Target, the tail fiber assembly protein from Enterobacteriaceae: MINFKKFTSYTPDEDKSELVEAGVVFLRDENGNDWYECQKFFHENTIKIVYDSDNIVVSISNDVSTLWPVGASVAEIEILPEGVDINGNWMFDGKNVVERVRTADELKAMAESRRTG

Starting nanobody (VHH), numbered sequentially along the chain: EVQLVESGGGVVQPGGSLRLSCVASRIDISRSYMAWYRQTPGNQRDWLATILGRYYAFYADSVKGRFTVSRDNAKNTVYLQMNSLRPEDTALYYCRDYSNGYWGQGTLVTVSS

Computed backbone of the complex, before any changes:
């Protein structure tokens, strides 16, 4: 199962310095896998998800090249539950996308944010 | 043998628009990191925009919001859409293929009031 965790920006080796000067931002996961290089490992017709440090699903695509996982992780899955969205209602448990269970404090903060802007 | 050919340059009034094209021959640029630069006499080439893949685009602050880089891989072509042009945008515009190390010959843009 493909699951690249905790991408952060980094300064690549000198052989990429021309690209840094041309504005390219480089990301690598916790194991040092470069985001642009690791895209080749994903299968073409699978589902790719981006999930944050709280395991909340924040992006879903069939095309890995549309994803920008800064501060986040990317996994490949085969089955997406009916009704899944990227509005904070769904999380990744390490294998499956499942409905998020929220704490009372989280529910209160969400209600206040919607009323005050 | 391998060539990047820029076109679409010309004379335009301030506030106008131009669309530049960079067509590659004898090399496939569909997977290349492609960029646009510009140069005025006596100065270094200034980076403007970079595209990699179809969706990752990066812009210099001086052109952000006015210029858009895009690509059409079926035509082996990269574009630079330039809007709200200013006299300061007058330059020779170059296409760069980072993955294969090629420069185009340039196309001249003149923004004249």
């Amino acid at each position: 199962m493909i699951n690249f965790k905790k991408f952060t920006s980094y300064t690549p080796d000198e052989d990429k310095s021309e690209l840094v000067e041309a504005g390219v931002v480089f990301l690598r996961d916790e194991n040092g896998n470069d985001w642009y290089e690791c895209q080749k490992f994903f299968h073409e017709n699978t589902i790719k998800i981006v999930y944050d440090s709280d395991n909340i699903v924040v992006s879903i695509s069939n095309d890995v090249s549309t994803l920008w996982p800064v501060g986040a992780s990317v996994a490949e899955i085969e089955i997406l539950p009916e009704g899944v969205d990227i509005n904070g209602n769904w999380m990744f448990d390490g294998k499956n996308v499942v409905e998020r269970v929220r704490t009372a404090d989280e529910l209160k903060a969400m209600a206040e944010s919607r009323r005050t802007g | 043998e391998v060539q990047l050919v820029e076109s679409g340059g010309g004379v335009v009034q301030p506030g106008g628009s131009l669309r530049l094209s960079c067509v590659a021959s004898r090399i496939d640029i569909s997977r290349s990191y492609m960029a646009w630069y510009r140069q005025t006499p006596g100065n270094q080439r200034d980076w403007l925009a970079t595209i990699l893949g179809r969706y990752y685009a990066f812009y210099a602050d001086s052109v952000k919001g006015r210029f858009t880089v895009s690509r059409d891989n079926a035509k082996n072509t990269v574009y630079l859409q330039m809007n709200s042009l200013r006299p300061e945008d007058t330059a020779l515009y170059y296409c760069r293929d980072y993955s294969n190390g090629y420069w185009g010959q340039g196309t001249l843009v003149t923004v004249s009031s």

All structures and effects on binding below are computed predictions, plausible but not measured.

## Trial 1: F58H

F58H, in the binder's CDR2, scored below the starting design, which served as the reference. The substitution replaced a hydrophobic ring with a smaller, more polar one. Neither version could be placed reliably on the target, so there were no contacts to explain the difference.

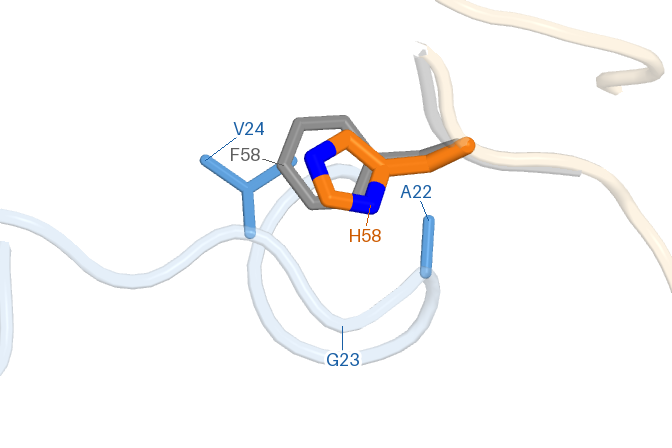
F58H near target Ala22, Gly23 and Val24, with the old binder overlaid on the new pose (old side chain gray, new one orange, target residues blue). Each close-up shows one of several predicted models, with close polar atoms joined by dashes; a bond that most other predictions lack is treated as absent in the text.

## Trial 2: R96S

The CDR3 substitution R96S ranked lower than the reference. It exchanged a long, positively charged side chain for a short, neutral one. The binder's position was uncertain both before and after, so the loss could not be traced to an interaction.

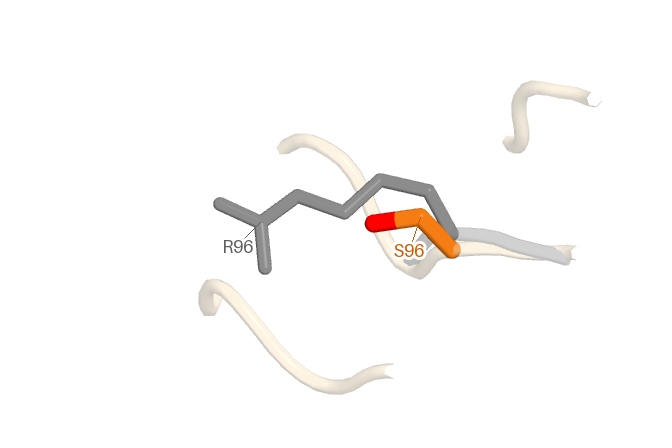
R96S, with the old binder overlaid on the new pose and no target residue near enough to draw.

## Trial 3: Y33G

Y33G, in CDR1, was predicted to be damaging. Glycine removed the aromatic side chain and presumably made the backbone more flexible. Either could have mattered, but neither design had a dependable pose from which to judge.

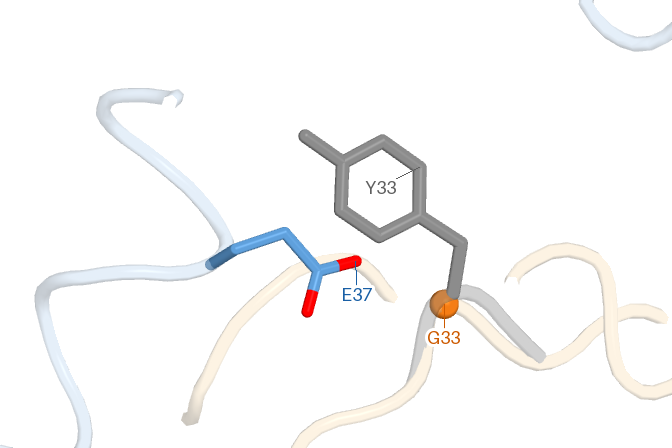
Y33G near target Glu37, with the old binder overlaid on the new pose.

## Trial 4: Y33W

Y33W, at the same CDR1 position, was predicted to bind better and became the reference. Whereas the tyrosine version had no well-defined placement, binder Trp33 lay against target Leu19, Val24 and Tyr36. The larger indole ring probably spanned these aliphatic and aromatic side chains well enough to anchor the nanobody at one site.

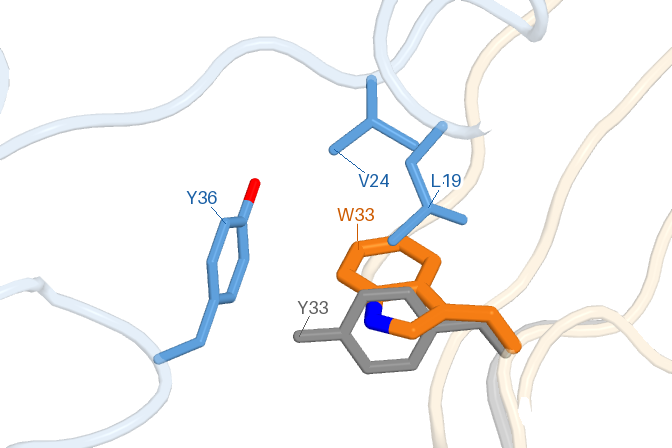
Y33W with target Leu19, Val24 and Tyr36.

## Trial 5: Y56F

Y56F, in CDR2, scored far below the reference. Binder Tyr56 had formed hydrogen bonds with target Trp35 and Gln39 and with the backbone of Ser65 and Leu67, while resting against Tyr36, Ser65 and Trp68. With phenylalanine, the complex was no longer modelled with confidence. Since only the hydroxyl was removed, polar bonding appeared to matter here, and a ring alone seemed insufficient.

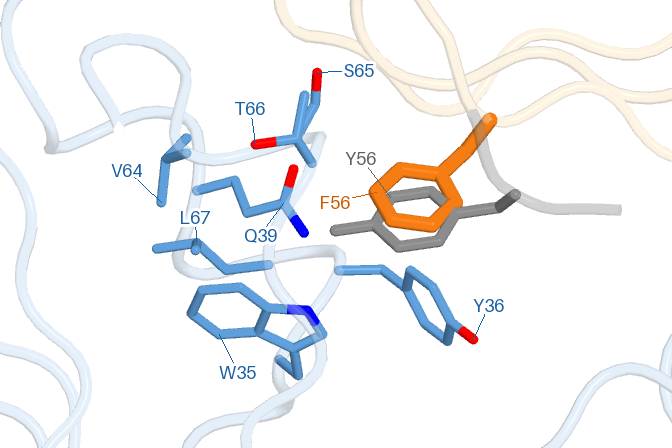
Y56F among target Trp35, Tyr36, Gln39, Ser65 and Leu67.

## Trial 6: F58V

The CDR2 substitution F58V was predicted to be severely damaging. In the reference, binder Phe58 covered target Gly23, Val24 and Val25, whereas the variant had no reliable placement. Glycine leaves the backbone of this target loop accessible to a flat ring, and a short, branched valine probably could not cover the same surface.

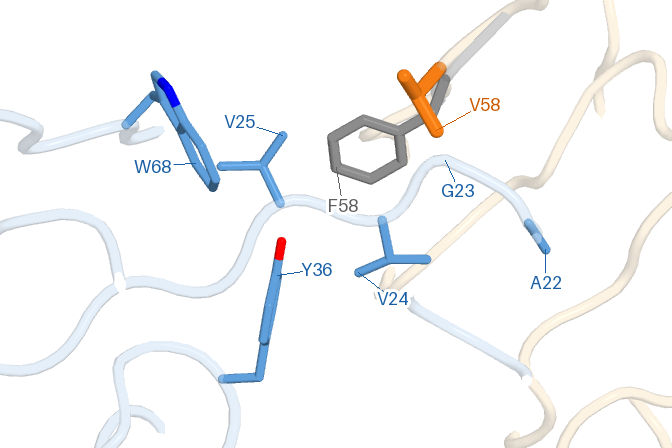
F58V overlaid on the earlier pose, near target Gly23, Val24, Val25 and Trp68.

## Trial 7: L52I+Y55F+R96G

L52I+Y55F+R96G, spanning CDR2 and CDR3, ranked lower than the reference. Binder Ile52 kept the leucine's contact with target Tyr36 and added Val24, while binder Phe55 kept target Thr66 but lost Ser65. Glycine at binder position 96 abolished the arginine's salt bridge to target Glu18. Binder Trp33 also traded target Val24 for Phe26. The missing charge pair was a plausible cause, although the substitutions' effects could not be separated.

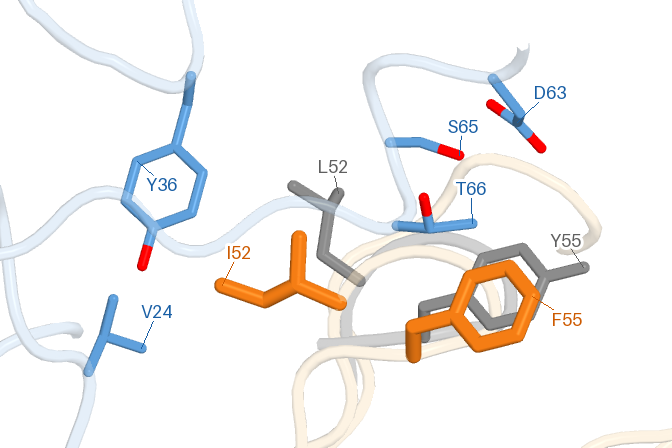
Y55F and L52I with target Val24, Tyr36, Asp63, Ser65 and Thr66.

## Trial 8: Y98W

With Y98W in CDR3, the nanobody was predicted to bind much worse. Binder Tyr98 had rested on target Glu18, Leu19 and Ala22, along one face of a helix, and the tryptophan version had no settled pose. The enlargement that helped at position 33 did not transfer, perhaps because the fused rings were too wide for the space beside this helix.

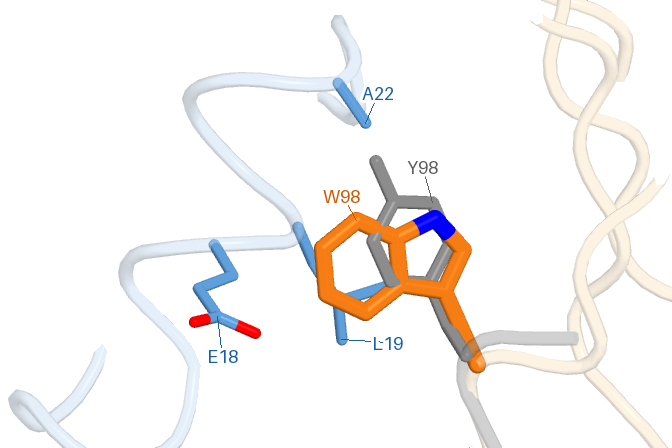
Y98W with target Glu18, Leu19 and Ala22.

## Trial 9: W33D+T50L+Y98F

W33D+T50L+Y98F, with a substitution in each CDR, scored far below the reference and left the binding mode unresolved. Aspartate put a charge where binder Trp33 had met target Leu19, Val24 and Tyr36. Leucine removed the hydroxyl of binder Thr50, a residue that had hydrogen-bonded to the backbone of target Ala22 and touched Val24. Binder Phe98 retained the ring that had faced the target helix. The first two changes looked chemically harsher, but this trial could not assign the blame.

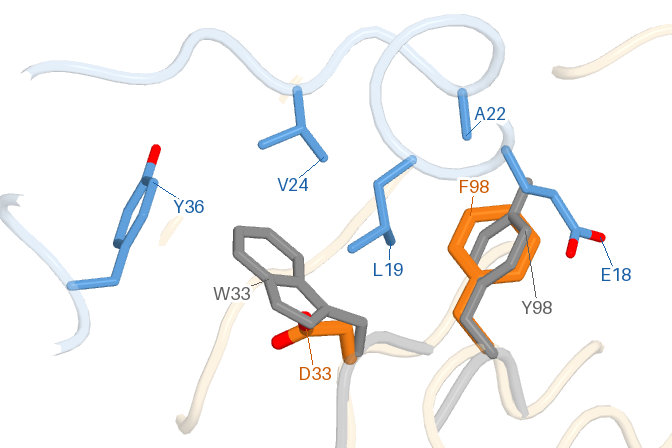
W33D and Y98F overlaid on the earlier pose, with target Glu18, Leu19, Ala22, Val24 and Tyr36.

## Trial 10: F58A

F58A, in CDR2, ranked lower than the reference. The binder adopted a different pose, in which Ala58 only grazed target Leu19 and Val24, in place of the phenylalanine's contact along Gly23, Val24 and Val25. This again suggested that the ring helped position the binder. The contacts did not explain why alanine cost less than valine had.

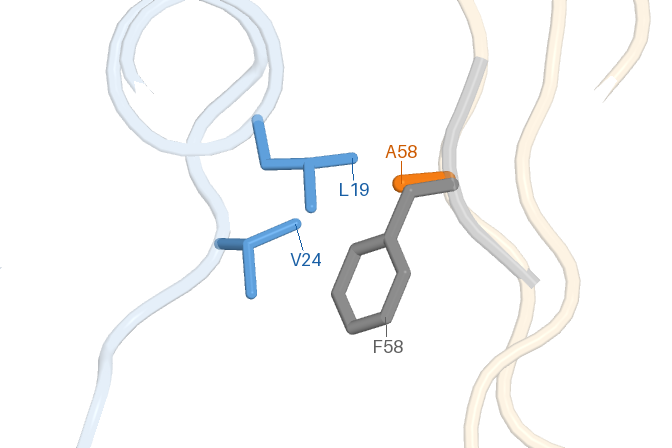
F58A near target Leu19 and Val24, with the old binder overlaid on the new pose.

## Trial 11: Y98F

On its own, the CDR3 substitution Y98F was predicted to be advantageous, and it joined Y33W in the reference. Binder Phe98 met the same target residues as the tyrosine, Glu18, Leu19 and Ala22, so no new contact accounted for the gain. A plain phenyl ring may have suited this helix face by avoiding both a partly buried hydroxyl and the bulk of tryptophan. The result also made Y98F an unlikely cause of the loss in trial 9.

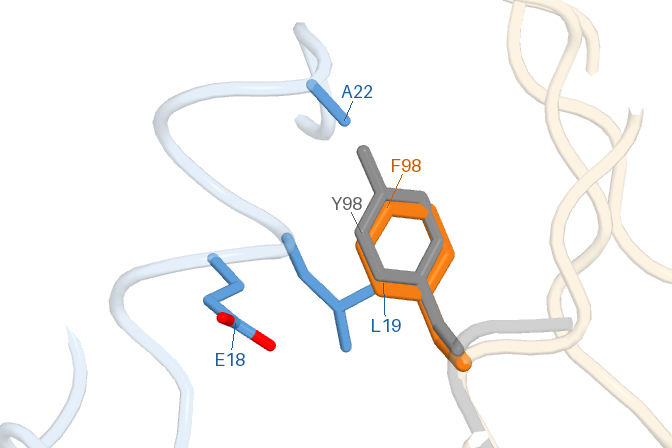
Y98F with target Glu18, Leu19 and Ala22.

## Trial 12: R31T+F58Y+F98Y

R31T+F58Y+F98Y ranked far lower than the updated reference, and no trustworthy pose emerged. Binder Arg31, in CDR1, had made no consistent target contact, and F98Y undid the preceding gain in CDR3. F58Y added a hydroxyl to the CDR2 ring that had covered target Gly23, Val24 and Val25. That largely nonpolar surface may have accommodated it poorly, although F58Y was not tested alone.

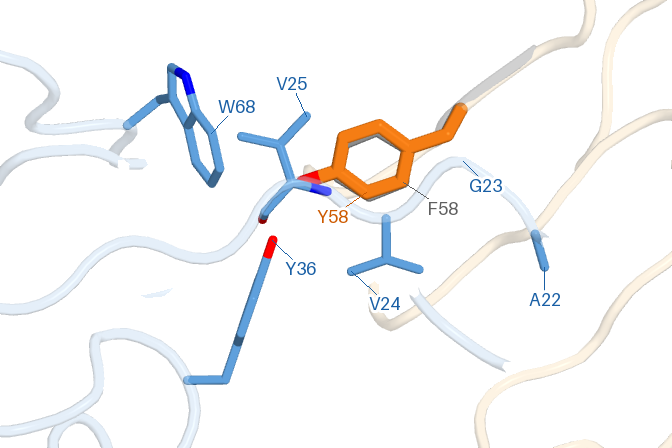
F58Y overlaid on the earlier pose, near target Ala22, Gly23, Val24 and Val25.

## Trial 13: Y56V

The CDR2 substitution Y56V was predicted to bind worse. Binder Val56 touched only target Trp68, giving up the tyrosine's contacts with Tyr36 and Ser65 and all its hydrogen bonds, including those to Trp35 and Gln39. Target Val24 lost contact with binder Trp33 and Thr50 and met Leu52 instead, while binder Phe58 reached target Trp68. The rearranged packing apparently did not compensate for the missing polar interactions.

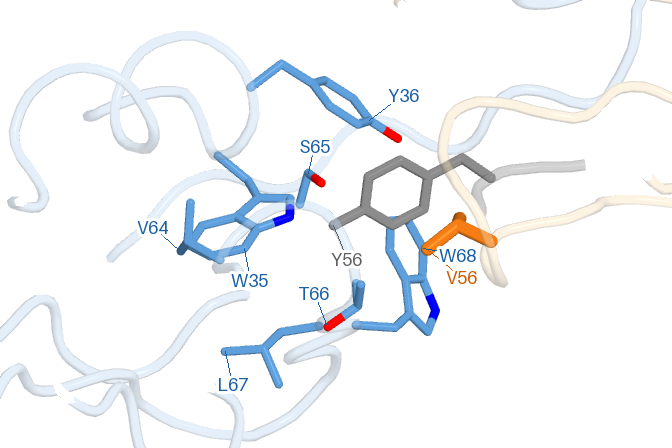
Y56V among target Trp35, Tyr36, Ser65, Leu67 and Trp68.

## Trial 14: Y56R

Y56R, at the same position, scored far below the reference. Binder Arg56 also retained only the contact with target Trp68. Although arginine is a good hydrogen-bond donor, it reproduced none of the tyrosine's bonds to target Trp35, Gln39 or the nearby backbone. Its length and charge were probably ill suited to this group of uncharged partners.

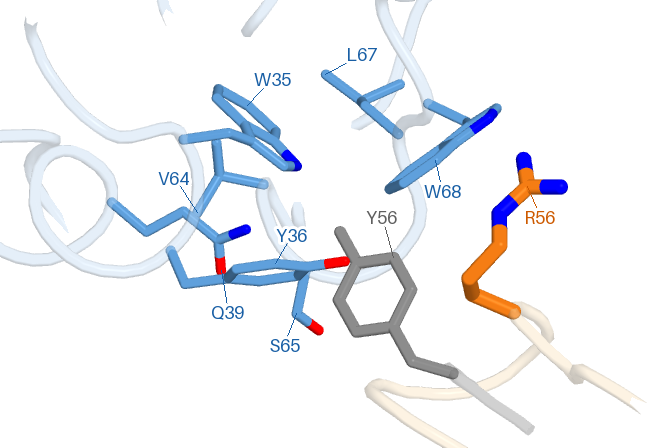
Y56R among target Trp35, Tyr36, Gln39, Ser65 and Trp68.

## Trial 15: W33S+F58Y+R96K

W33S+F58Y+R96K was predicted to be highly damaging, and the binder's placement became uncertain. In CDR1, serine removed the indole that had lain against target Leu19, Val24 and Tyr36. In CDR2, tyrosine added polarity opposite target Gly23 to Val25. In CDR3, lysine kept the positive charge but altered the group that had paired with target Glu18. Losing binder Trp33 was a likely contributor, given trial 4, but its share was not isolated.

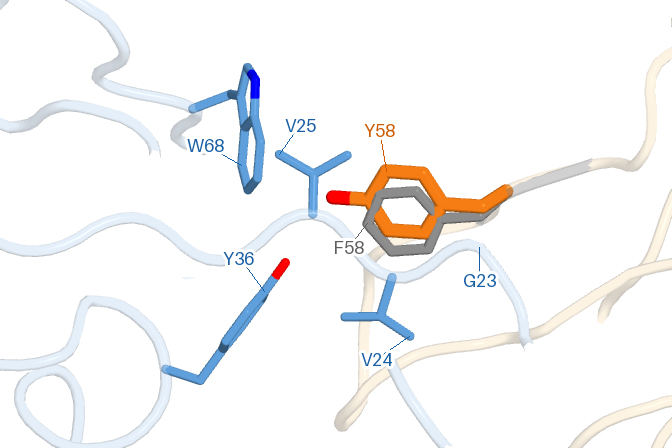
F58Y overlaid on the earlier pose, near target Gly23, Val24, Val25, Tyr36 and Trp68.

## Trial 16: Y55R+Y56N+S99D

Y55R+Y56N+S99D scored above the reference, and all three substitutions were carried forward. In CDR2, binder Tyr55 had touched only target Thr66, whereas Arg55 lay against both Ser65 and Thr66 and made a backbone hydrogen bond to Ser65. Binder Asn56 kept the hydrogen bond to target Gln39 and the packing with Tyr36 and Ser65, but lost the tyrosine's other interactions. Binder Phe58 gained contact with target Trp68. In CDR3, neither Ser99 nor Asp99 engaged the target steadily.

Unlike phenylalanine, valine or arginine, asparagine offered a neutral polar group that reached target Gln39, which may explain why it was accommodated. The gain could be credited only to the combination.

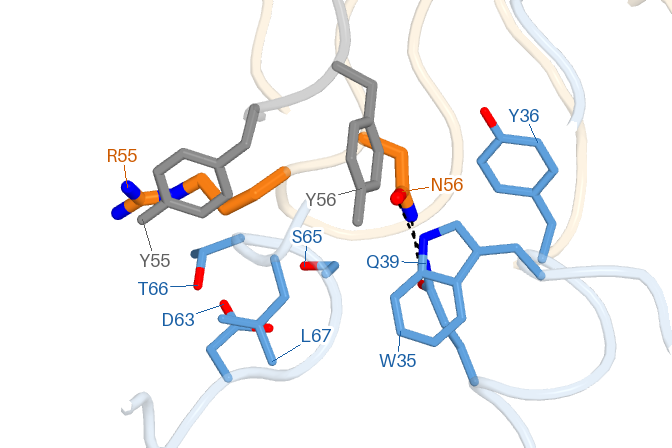
Y56N and Y55R with target Tyr36, Gln39, Asp63, Ser65 and Thr66.

## Trial 17: I29V+N100D+G101N

I29V+N100D+G101N, in CDR1 and CDR3, ranked much lower than the reference. None of these positions made a lasting target contact before or after, yet the pose shifted. Binder Trp33 left target Val24 and picked up Lys16 and Phe26, and binder Arg31 gained a backbone hydrogen bond to target Lys40. Binder framework residue Trp47 lost its hydrogen bond to the backbone of target Ala22 and its contact with Gly23. The effect was presumably indirect, perhaps through altered loop shape.

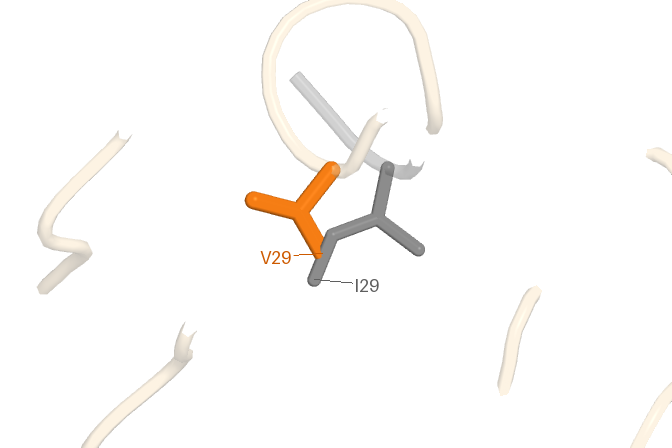
I29V, with the old binder overlaid on the new pose and no target residue near enough to draw.

## Trial 18: T50N+F58S+R96Q

With T50N+F58S+R96Q, in CDR2 and CDR3, the nanobody was predicted to bind far worse and could not be positioned reliably. Asparagine changed the geometry where binder Thr50 had bonded to the backbone of target Ala22. Serine removed the ring that had contacted target Gly23 to Val25 and Trp68, and glutamine lacked the charge for a salt bridge with target Glu18. Any of these changes could have contributed.

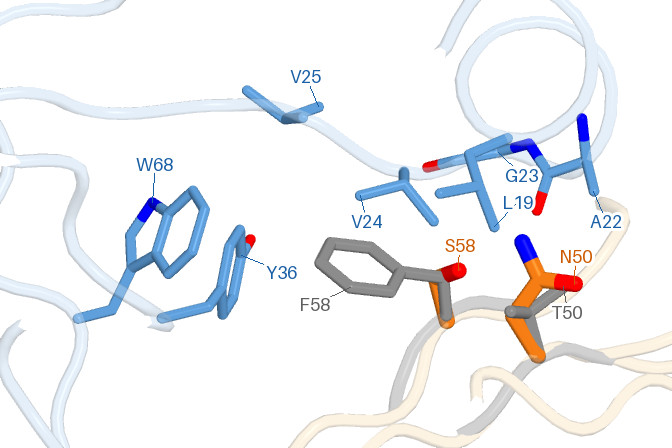
F58S and T50N overlaid on the earlier pose, near target Ala22, Gly23, Val24, Val25 and Trp68.

## Final design

The best design came from trial 16 and carried Y33W+Y55R+Y56N+Y98F+S99D. It ranked far higher than the start, and its interface was predicted with moderate confidence.

Final sequence: EVQLVESGGGVVQPGGSLRLSCVASRIDISRSWMAWYRQTPGNQRDWLATILGRRNAFYADSVKGRFTVSRDNAKNTVYLQMNSLRPEDTALYYCRDFDNGYWGQGTLVTVSS

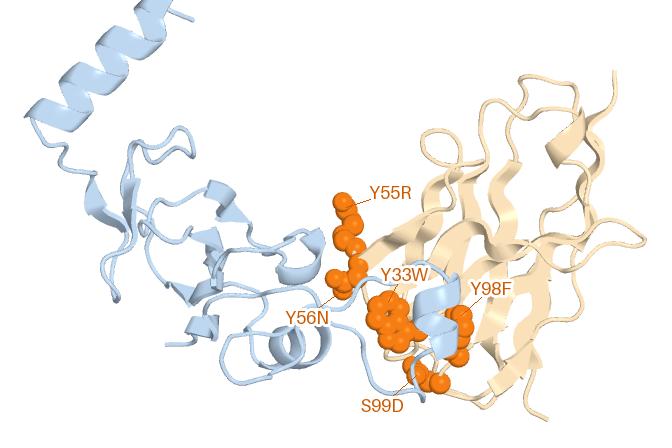
The whole final complex, with the target pale blue, the binder pale orange and side chains that differ from the start as orange spheres.

## What the predictions favor

The predictions favor aromatic side chains over the target's surface from Leu19 to Val25. Binder position 33 prefers tryptophan, which also reaches target Tyr36, while positions 58 and 98 prefer phenylalanine, facing the target's loop and helix respectively.

Polar interactions surround this core. Binder Trp47 and Thr50 hydrogen-bond to the backbone of target Ala22, and binder Arg54 and Arg96 form salt bridges with target Asp63 and Glu18 respectively, although Trp47 and Arg54 were never varied. Binder position 56 appears to need a neutral hydrogen-bonding partner for target Gln39: tyrosine, or asparagine when accompanied by binder Arg55 and Asp99.

In the binder, the predictions disfavor glycine at 33, smaller residues at 58, tryptophan at 98, and phenylalanine, valine or arginine at 56. Every variant that replaced Arg96 also ranked lower. Loop residues outside the interface call for care too, since changing them can shift the modelled pose.